# Mutational study of a minibinder against a glutaredoxin family protein

The target was a glutaredoxin family protein from a Planctomycetia bacterium.

Target sequence: MVSRLTLYTRAGCHLCEQIEDLVATHAASCRLVDVDADTATRENFGLRVPVLTCGEAVLLEGRIEERELLAVLKSLR

Starting binder sequence: SDEEDLIDFFVDKLQNQYREAERVDRELLRRRFREFLRRHPELLEAWREWRRSRGGSPEAFKRLARVMYKGFEEFLRELRQ

Structure prediction before any mutation:
Amino acid sequence: MVSRLTLYTRAGCHLCEQIEDLVATHAASCRLVDVDADTATRENFGLRVPVLTCGEAVLLEGRIEERELLAVLKSLR
Amino acid sequence: SDEEDLIDFFVDKLQNQYREAERVDRELLRRRFREFLRRHPELLEAWREWRRSRGGSPEAFKRLARVMYKGFEEFLRELRQ
């Protein structure tokens, strides 16, 4: 199981909420990061949310379809 | 045009990332943002700088992100009126 998954998100972002729900179901170990909690994170990821990373690699961002997310999670096994 | 591209970019991000704009009429948002943009020339300036870099300037992207974030906050505040 990939333990280095991070989802960058923003409060009130409906696209983010959809992905948060899927991640809670299919990758419960994924770390959630609020992009507005610090300036550097906001500048790097704020316009791009939601952003799913594994370590430093961006796997998916923006308008993420459920099938895309599930495929990526499966590929990380 | 740069301006029309920025308008589409801004409204897309606003509707995708902010619940209170999600179901607002897109043409209303575009009209209001054109007016807003005239009062906030820093948005188009940062947009053009980013576009000139063709994606090659992390600094231009960060400046755009800062200006856009402030823009989202202020624009949403104006919509509530």

All complexes described here were modeled, and all binding outcomes were predicted from them rather than measured.

## Trial 1: E22L

Binder residue E22, in the loop after helix 1, rested against target H14 and was changed to leucine. By the model's reckoning, the variant was a far weaker binder than the starting design, which remained the current lead.

The variant could not be placed reliably on the target. Leucine can in principle pack against a histidine ring, so the glutamate may have contributed something beyond packing in this sequence, perhaps a favorable local balance of charge.

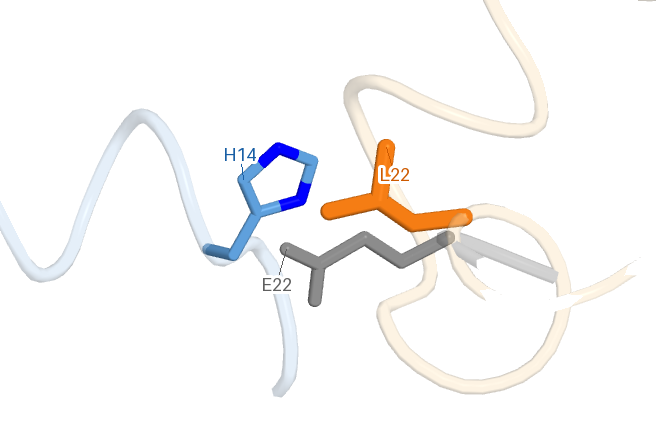
E22L is overlaid on the earlier design's pose beside target H14, with the old side chain gray, the new one orange and the target blue. In every panel, a dashed line is a polar contact in that particular model; a bond that most other predictions lack is treated as absent in the text.

## Trial 2: F72G

F72, on binder helix 4, lay against target L47 and was replaced by glycine. The variant was predicted to bind far less strongly than the current lead and was discarded.

No dependable complex emerged. Removing the ring probably took nonpolar cover away from L47, and glycine, a poor helix former, may also have loosened helix 4.

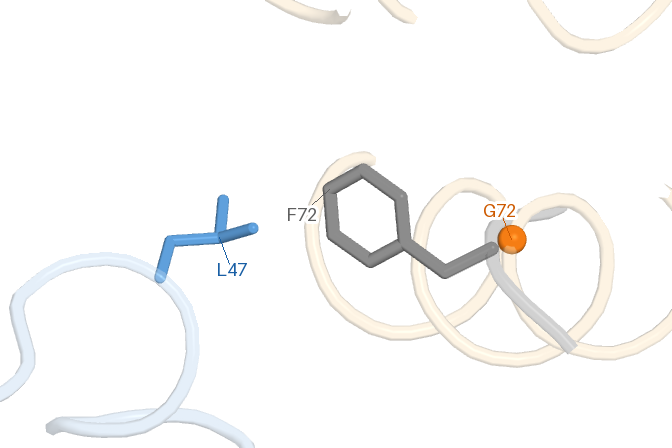
F72G is superimposed on the earlier design's pose, with target L47 shown.

## Trial 3: Y69H

Y69, also on binder helix 4, packed against target R42. For its replacement by histidine, the model expected binding to rise, and the variant became the current lead.

H69 met R42 just as the tyrosine had. The smaller ring may have sat more comfortably in this version of the binder, but the unchanged contact did not explain the gain.

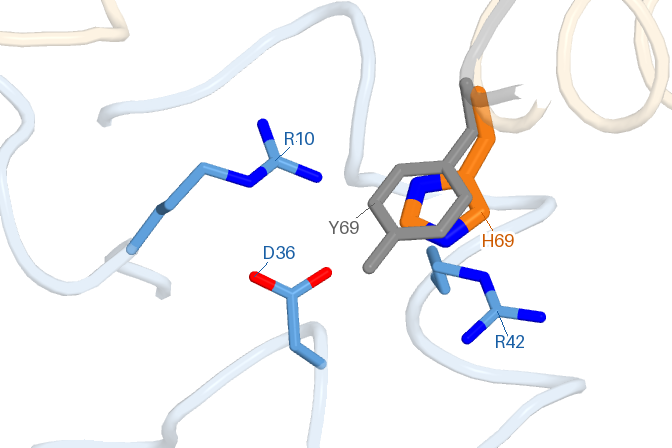
Y69H is shown with target R10, D36 and R42.

## Trial 4: E22K

Lysine reversed the charge of binder E22, the loop residue lying against target H14. Predicted binding was severely impaired, and the current lead kept its glutamate.

K22 still touched H14, and binder H69 even gained a hydrogen bond to target R42, so the contacts did not account for the loss. One possibility was that a loop already carrying R19 tolerated another positive charge poorly.

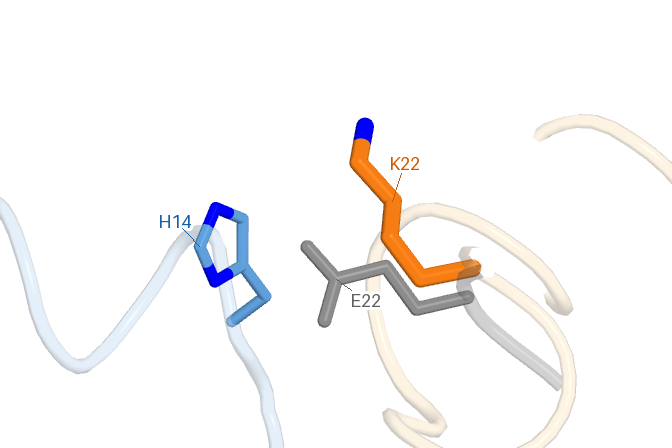
E22K is shown next to target H14.

## Trial 5: E22Y

Binder E22, still in contact with target H14, was next exchanged for tyrosine. With this mutation in place, computed affinity fell sharply, and the current lead was unchanged.

The model found no convincing bound arrangement. Aliphatic, basic and aromatic replacements had all fared badly, which suggested that the loop as it then stood depended on the acidic group.

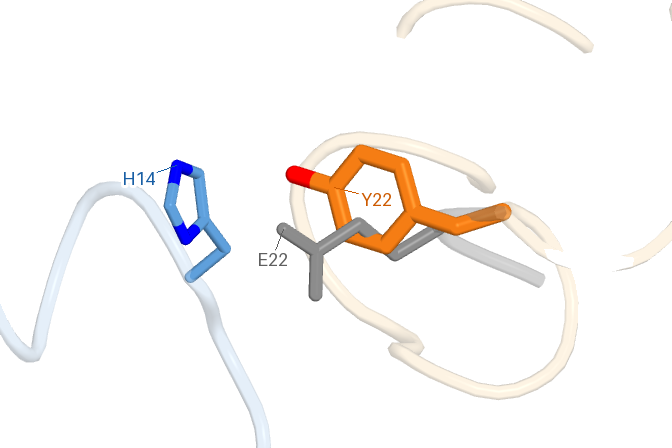
E22Y is laid onto the earlier design's pose near target H14.

## Trial 6: K62H

K62, on binder helix 4, only grazed target E43 and N44 and was changed to histidine. The resulting binder was expected to bind less avidly than the current lead and was set aside.

H62 packed against both residues and hydrogen-bonded to N44, while binder H69 picked up a contact with target G46. Histidine is mostly uncharged at neutral pH, so the loss of lysine's attraction to E43 may have outweighed these added contacts.

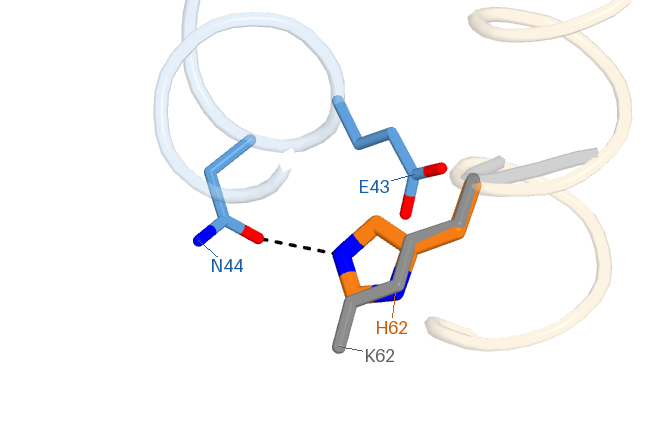
K62H is shown with target E43 and N44.

## Trial 7: R19N+V67A+E73Q

Binder loop residue R19 lay against target G12, shared a backbone hydrogen bond with it and formed a salt bridge with target E17. It became asparagine, while V67 and E73, helix 4 residues with no persistent target contact, became alanine and glutamine. The model judged the variant a stronger binder than the current lead, and all three mutations were carried forward.

N19 kept the backbone bond to G12 and hydrogen-bonded to target E17 and to the backbone of target G12 and H14, nestling against G12, C13 and H14. Binder Q17 also gained a hydrogen bond to the backbone of target V49. A67 and Q73 made no lasting contact.

A short amide can both donate and accept hydrogen bonds, which suits exposed backbone. That offered a plausible explanation, but no mutation was tested alone, so the gain belonged to the set.

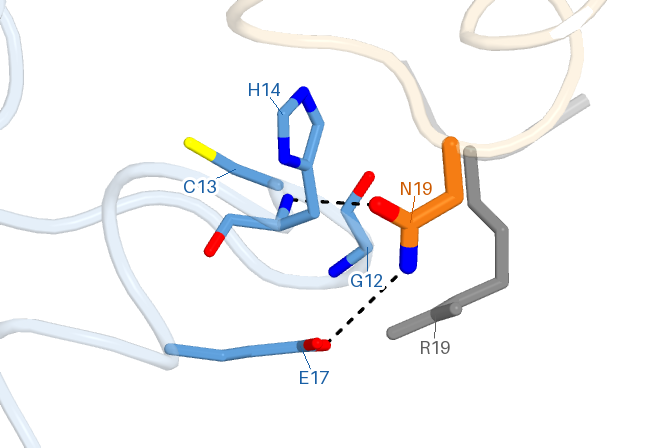
R19N is shown with target G12, C13, H14 and E17.

## Trial 8: L28E

L28, on binder helix 2, had no sustained contact with the target and was replaced by glutamate. In the prediction, the variant bound much less strongly than the current lead, and it was dropped.

E28 did not engage the target either, so the contacts gave no explanation. The leucine may have helped hold the binder's helices together, a role for which a charged side chain is poorly suited.

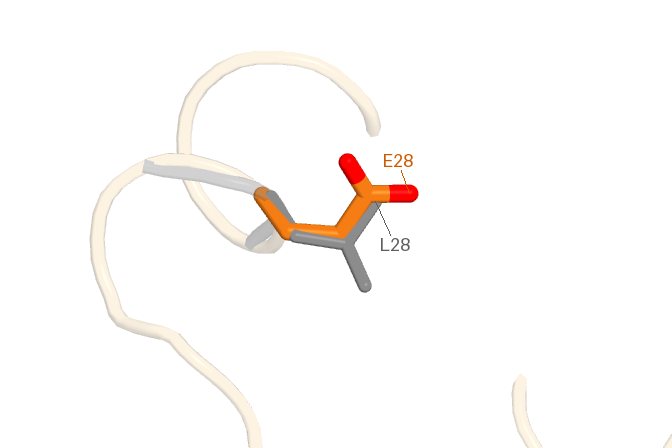
L28E is shown with no target residue near enough to be drawn.

## Trial 9: N16D

N16, on binder helix 1, touched target L15, hydrogen-bonded to target R63 and made a backbone hydrogen bond to target H14. For the change to aspartate, the model expected binding to rise, and this variant took over as the current lead.

D16 stayed against L15 and now packed against R63, forming a salt bridge with it, although the bond to H14 was no longer seen. Aspartate has nearly the shape of asparagine, so the likely benefit was a complementary charge added without extra bulk.

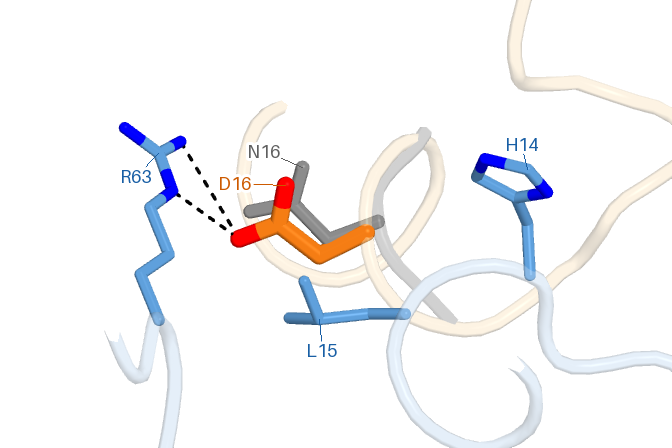
N16D is shown with target H14, L15 and R63.

## Trial 10: K13S

K13, on binder helix 1, hydrogen-bonded to the backbone of target L47 and was shortened to serine. Modeled binding was greatly impaired, and the lysine was retained.

The variant had no trustworthy placement on the target. Serine can donate a hydrogen bond, but it was probably too short to span the distance that lysine had covered.

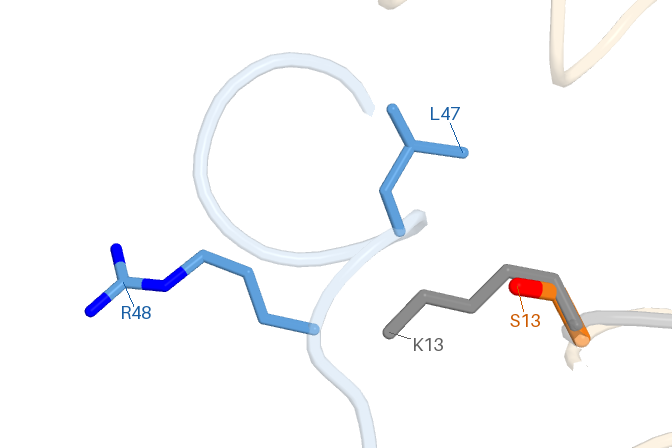
K13S is overlaid on the earlier design's pose with target L47 and R48.

## Trial 11: F61L

F61, on binder helix 4, packed against target L47 and R48. When leucine took its place, predicted affinity dropped steeply, and the current lead stood.

L61 made no stable contact with the target, and binder F9 lost its own contact with L47. Nonpolar character alone seemed insufficient here. The reach and flat face of the phenyl ring probably helped organize the packing around L47.

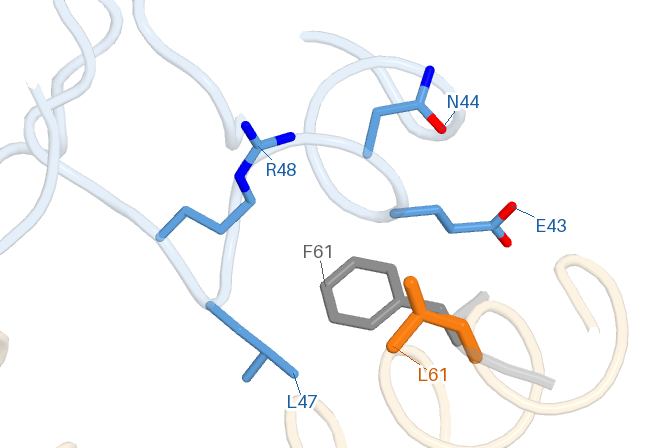
F61L is shown with target E43, N44, L47 and R48.

## Trial 12: L64R

Binder L64, another helix 4 residue touching target L47, was changed to arginine. This binder was expected to bind far less avidly than the current lead and was not kept.

The model could not settle on a bound structure. A long, charged side chain was probably incompatible with the nonpolar cluster around L47, where it would have to shed water with little compensation.

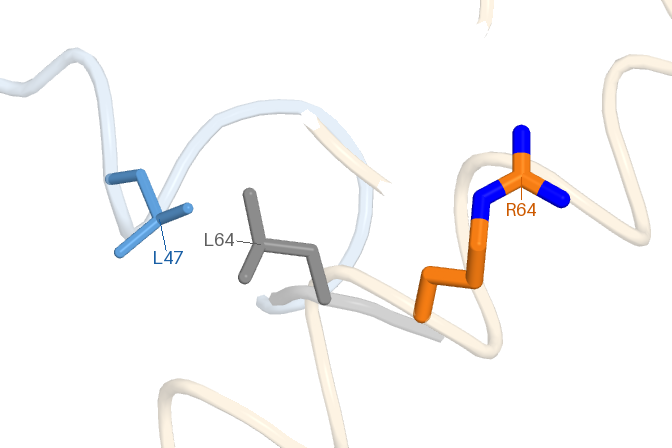
L64R is superimposed on the earlier design's pose beside target L47.

## Trial 13: D12S

D12, on binder helix 1, had no consistent target contact in the current lead and was replaced by serine. By the model's estimate, the variant was about as good a binder as the current lead, which stayed in place.

S12 only brushed target R63. The position appeared to lie at the rim of the interface, where either small polar residue could be accommodated.

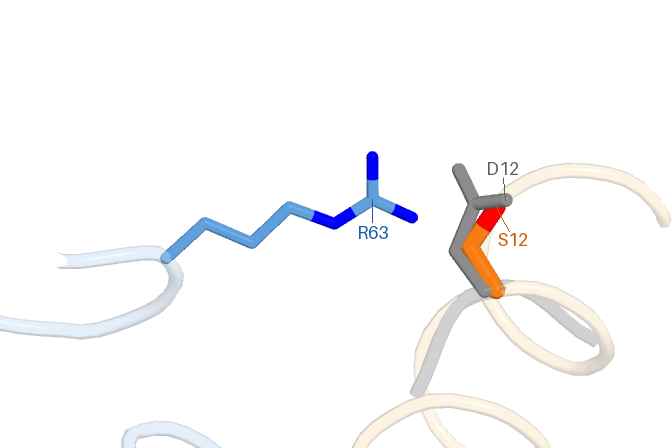
D12S is shown near target R63.

## Trial 14: Y18F+F61L+L64Y

Binder loop residue Y18, which rested on target R10, became phenylalanine. On helix 4, F61, against target L47 and R48, became leucine, and L64, against L47, became tyrosine. The variant was computed to bind far less strongly than the current lead, and none of the mutations was adopted.

No reliable complex was obtained. F61L had been very damaging alone and could have sufficed to cause this loss, and a ring at position 64 evidently did not rescue the combination. The separate effects of Y18F and L64Y remained unknown.

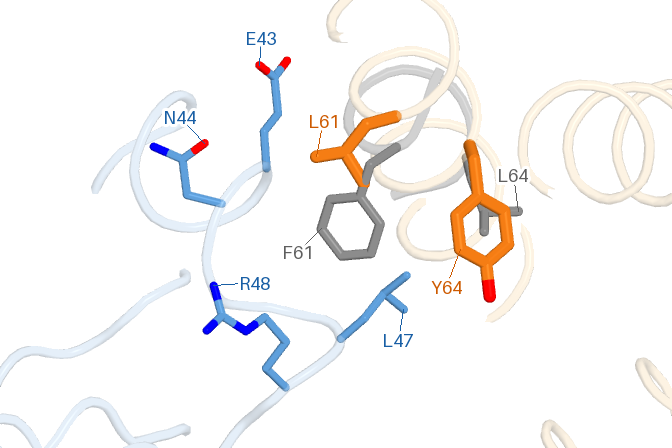
F61L+L64Y is laid onto the earlier design's pose with target E43, N44, L47 and R48.

## Trial 15: E22L

Binder E22, lying against target H14, was again changed to leucine, now in a design carrying N16D+R19N+V67A+Y69H+E73Q. The model expected binding to rise, and the variant became the current lead.

L22 packed against H14, a reasonable pairing of a nonpolar side chain with a ring. Because the same mutation had been strongly unfavorable in trial 1, its effect depended on the rest of the sequence. With R19 gone and D16 present, the loop may no longer have needed the glutamate's charge, or the hydrogen bonds of N19 may have held it firmly enough for leucine to be useful. The trials did not distinguish these possibilities.

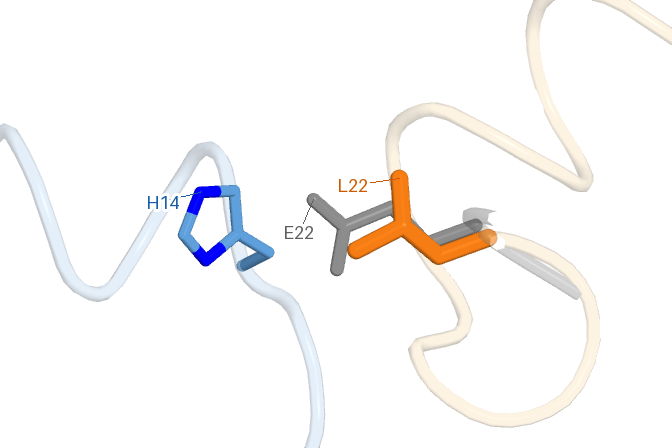
E22L is shown next to target H14.

## Trial 16: Q17E+Y18F+K62M

Binder Q17, on helix 1, hydrogen-bonded to target R10 and to the backbone of target L47 and V49, and it packed against C13 and V49. It became glutamate, while binder Y18, against R10, became phenylalanine, and binder K62, in glancing contact with target E43 and N44, became methionine. With these mutations, predicted affinity fell far below that of the current lead, and the set was rejected.

The variant could not be positioned with confidence. Glutamate lacks the amide hydrogens that glutamine can donate to backbone carbonyls, which made Q17E a plausible cause. However, the hydroxyl of Y18 and the charge of K62 were lost at the same time, so no single mutation could be blamed.

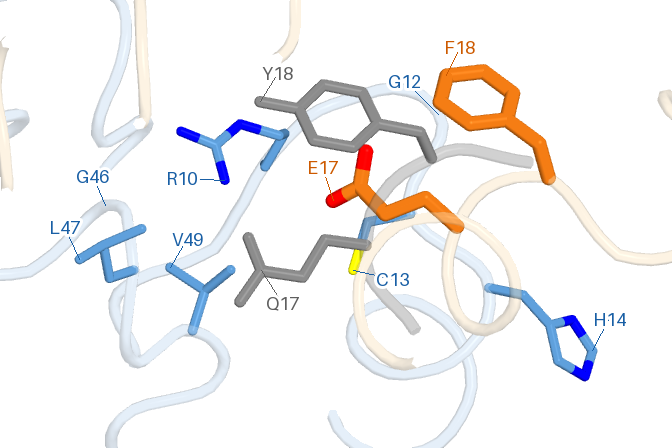
Q17E+Y18F is overlaid on the earlier design's pose among target residues including R10, C13, L47 and V49.

## Trial 17: H69Y

H69, on binder helix 4, lay against target R42 and was returned to the original tyrosine. The variant was expected to bind about as avidly as the current lead, so histidine was retained.

Y69 also packed against R42. The advantage of histidine in trial 3 was no longer apparent, perhaps because the intervening mutations had made the interface less sensitive to the choice of ring.

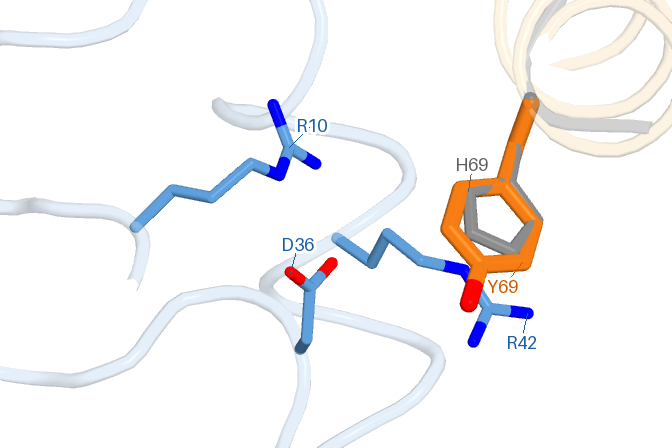
H69Y is shown with target R10, D36 and R42.

## The final design

The best design overall came from trial 15 and carried N16D+R19N+E22L+V67A+Y69H+E73Q. It was predicted to bind far better than the starting design, and its interface was modeled with confidence.

Final binder sequence: SDEEDLIDFFVDKLQDQYNEALRVDRELLRRRFREFLRRHPELLEAWREWRRSRGGSPEAFKRLARAMHKGFQEFLRELRQ

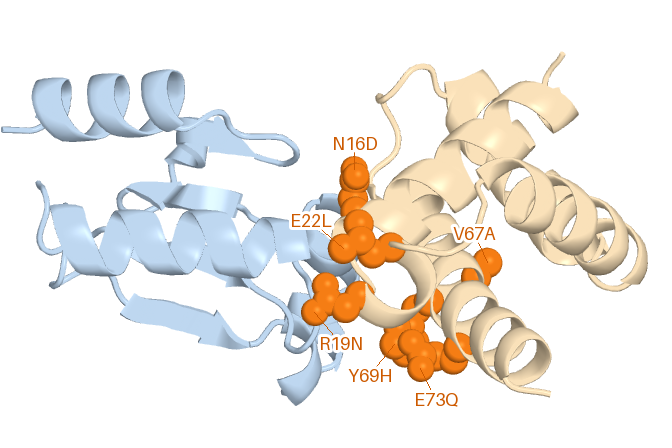
The whole final complex is shown with the target pale blue, the binder pale orange and the side chains that differ from the start as orange spheres.

## What the target wanted from a binder

The predictions favored a nonpolar cluster around target L47, supplied by binder F9, F61, L64, A65, M68 and F72. Large aromatic side chains at 61 and 72 and leucine at 64 were preferred over the alternatives tried.

They also favored polar side chains able to reach the target's backbone: a long donor at binder K13 for L47, an amide at Q17 for L47 and V49, and a short amide at N19 for G12 and H14. The evidence for both amides came from modeled contacts and combined mutations only.

Around these anchors, the model preferred complementary charge, most clearly binder D16 against target R63. Binder D12 also formed a salt bridge with R63 in the final complex, although serine had been tolerated there earlier. On helix 4, R66 paired with target E43, and lysine outperformed histidine at 62. Either histidine or tyrosine at 69 ultimately suited target R42, while leucine at 22 was favored against target H14 only after other mutations had accumulated.

The predictions argued against shrinking or charging the cluster around L47, shortening binder K13, and placing an acid at binder L28, even though that residue made no steady contact with the target. Lysine and tyrosine at position 22 were also disfavored, at least in the early design in which they were tried.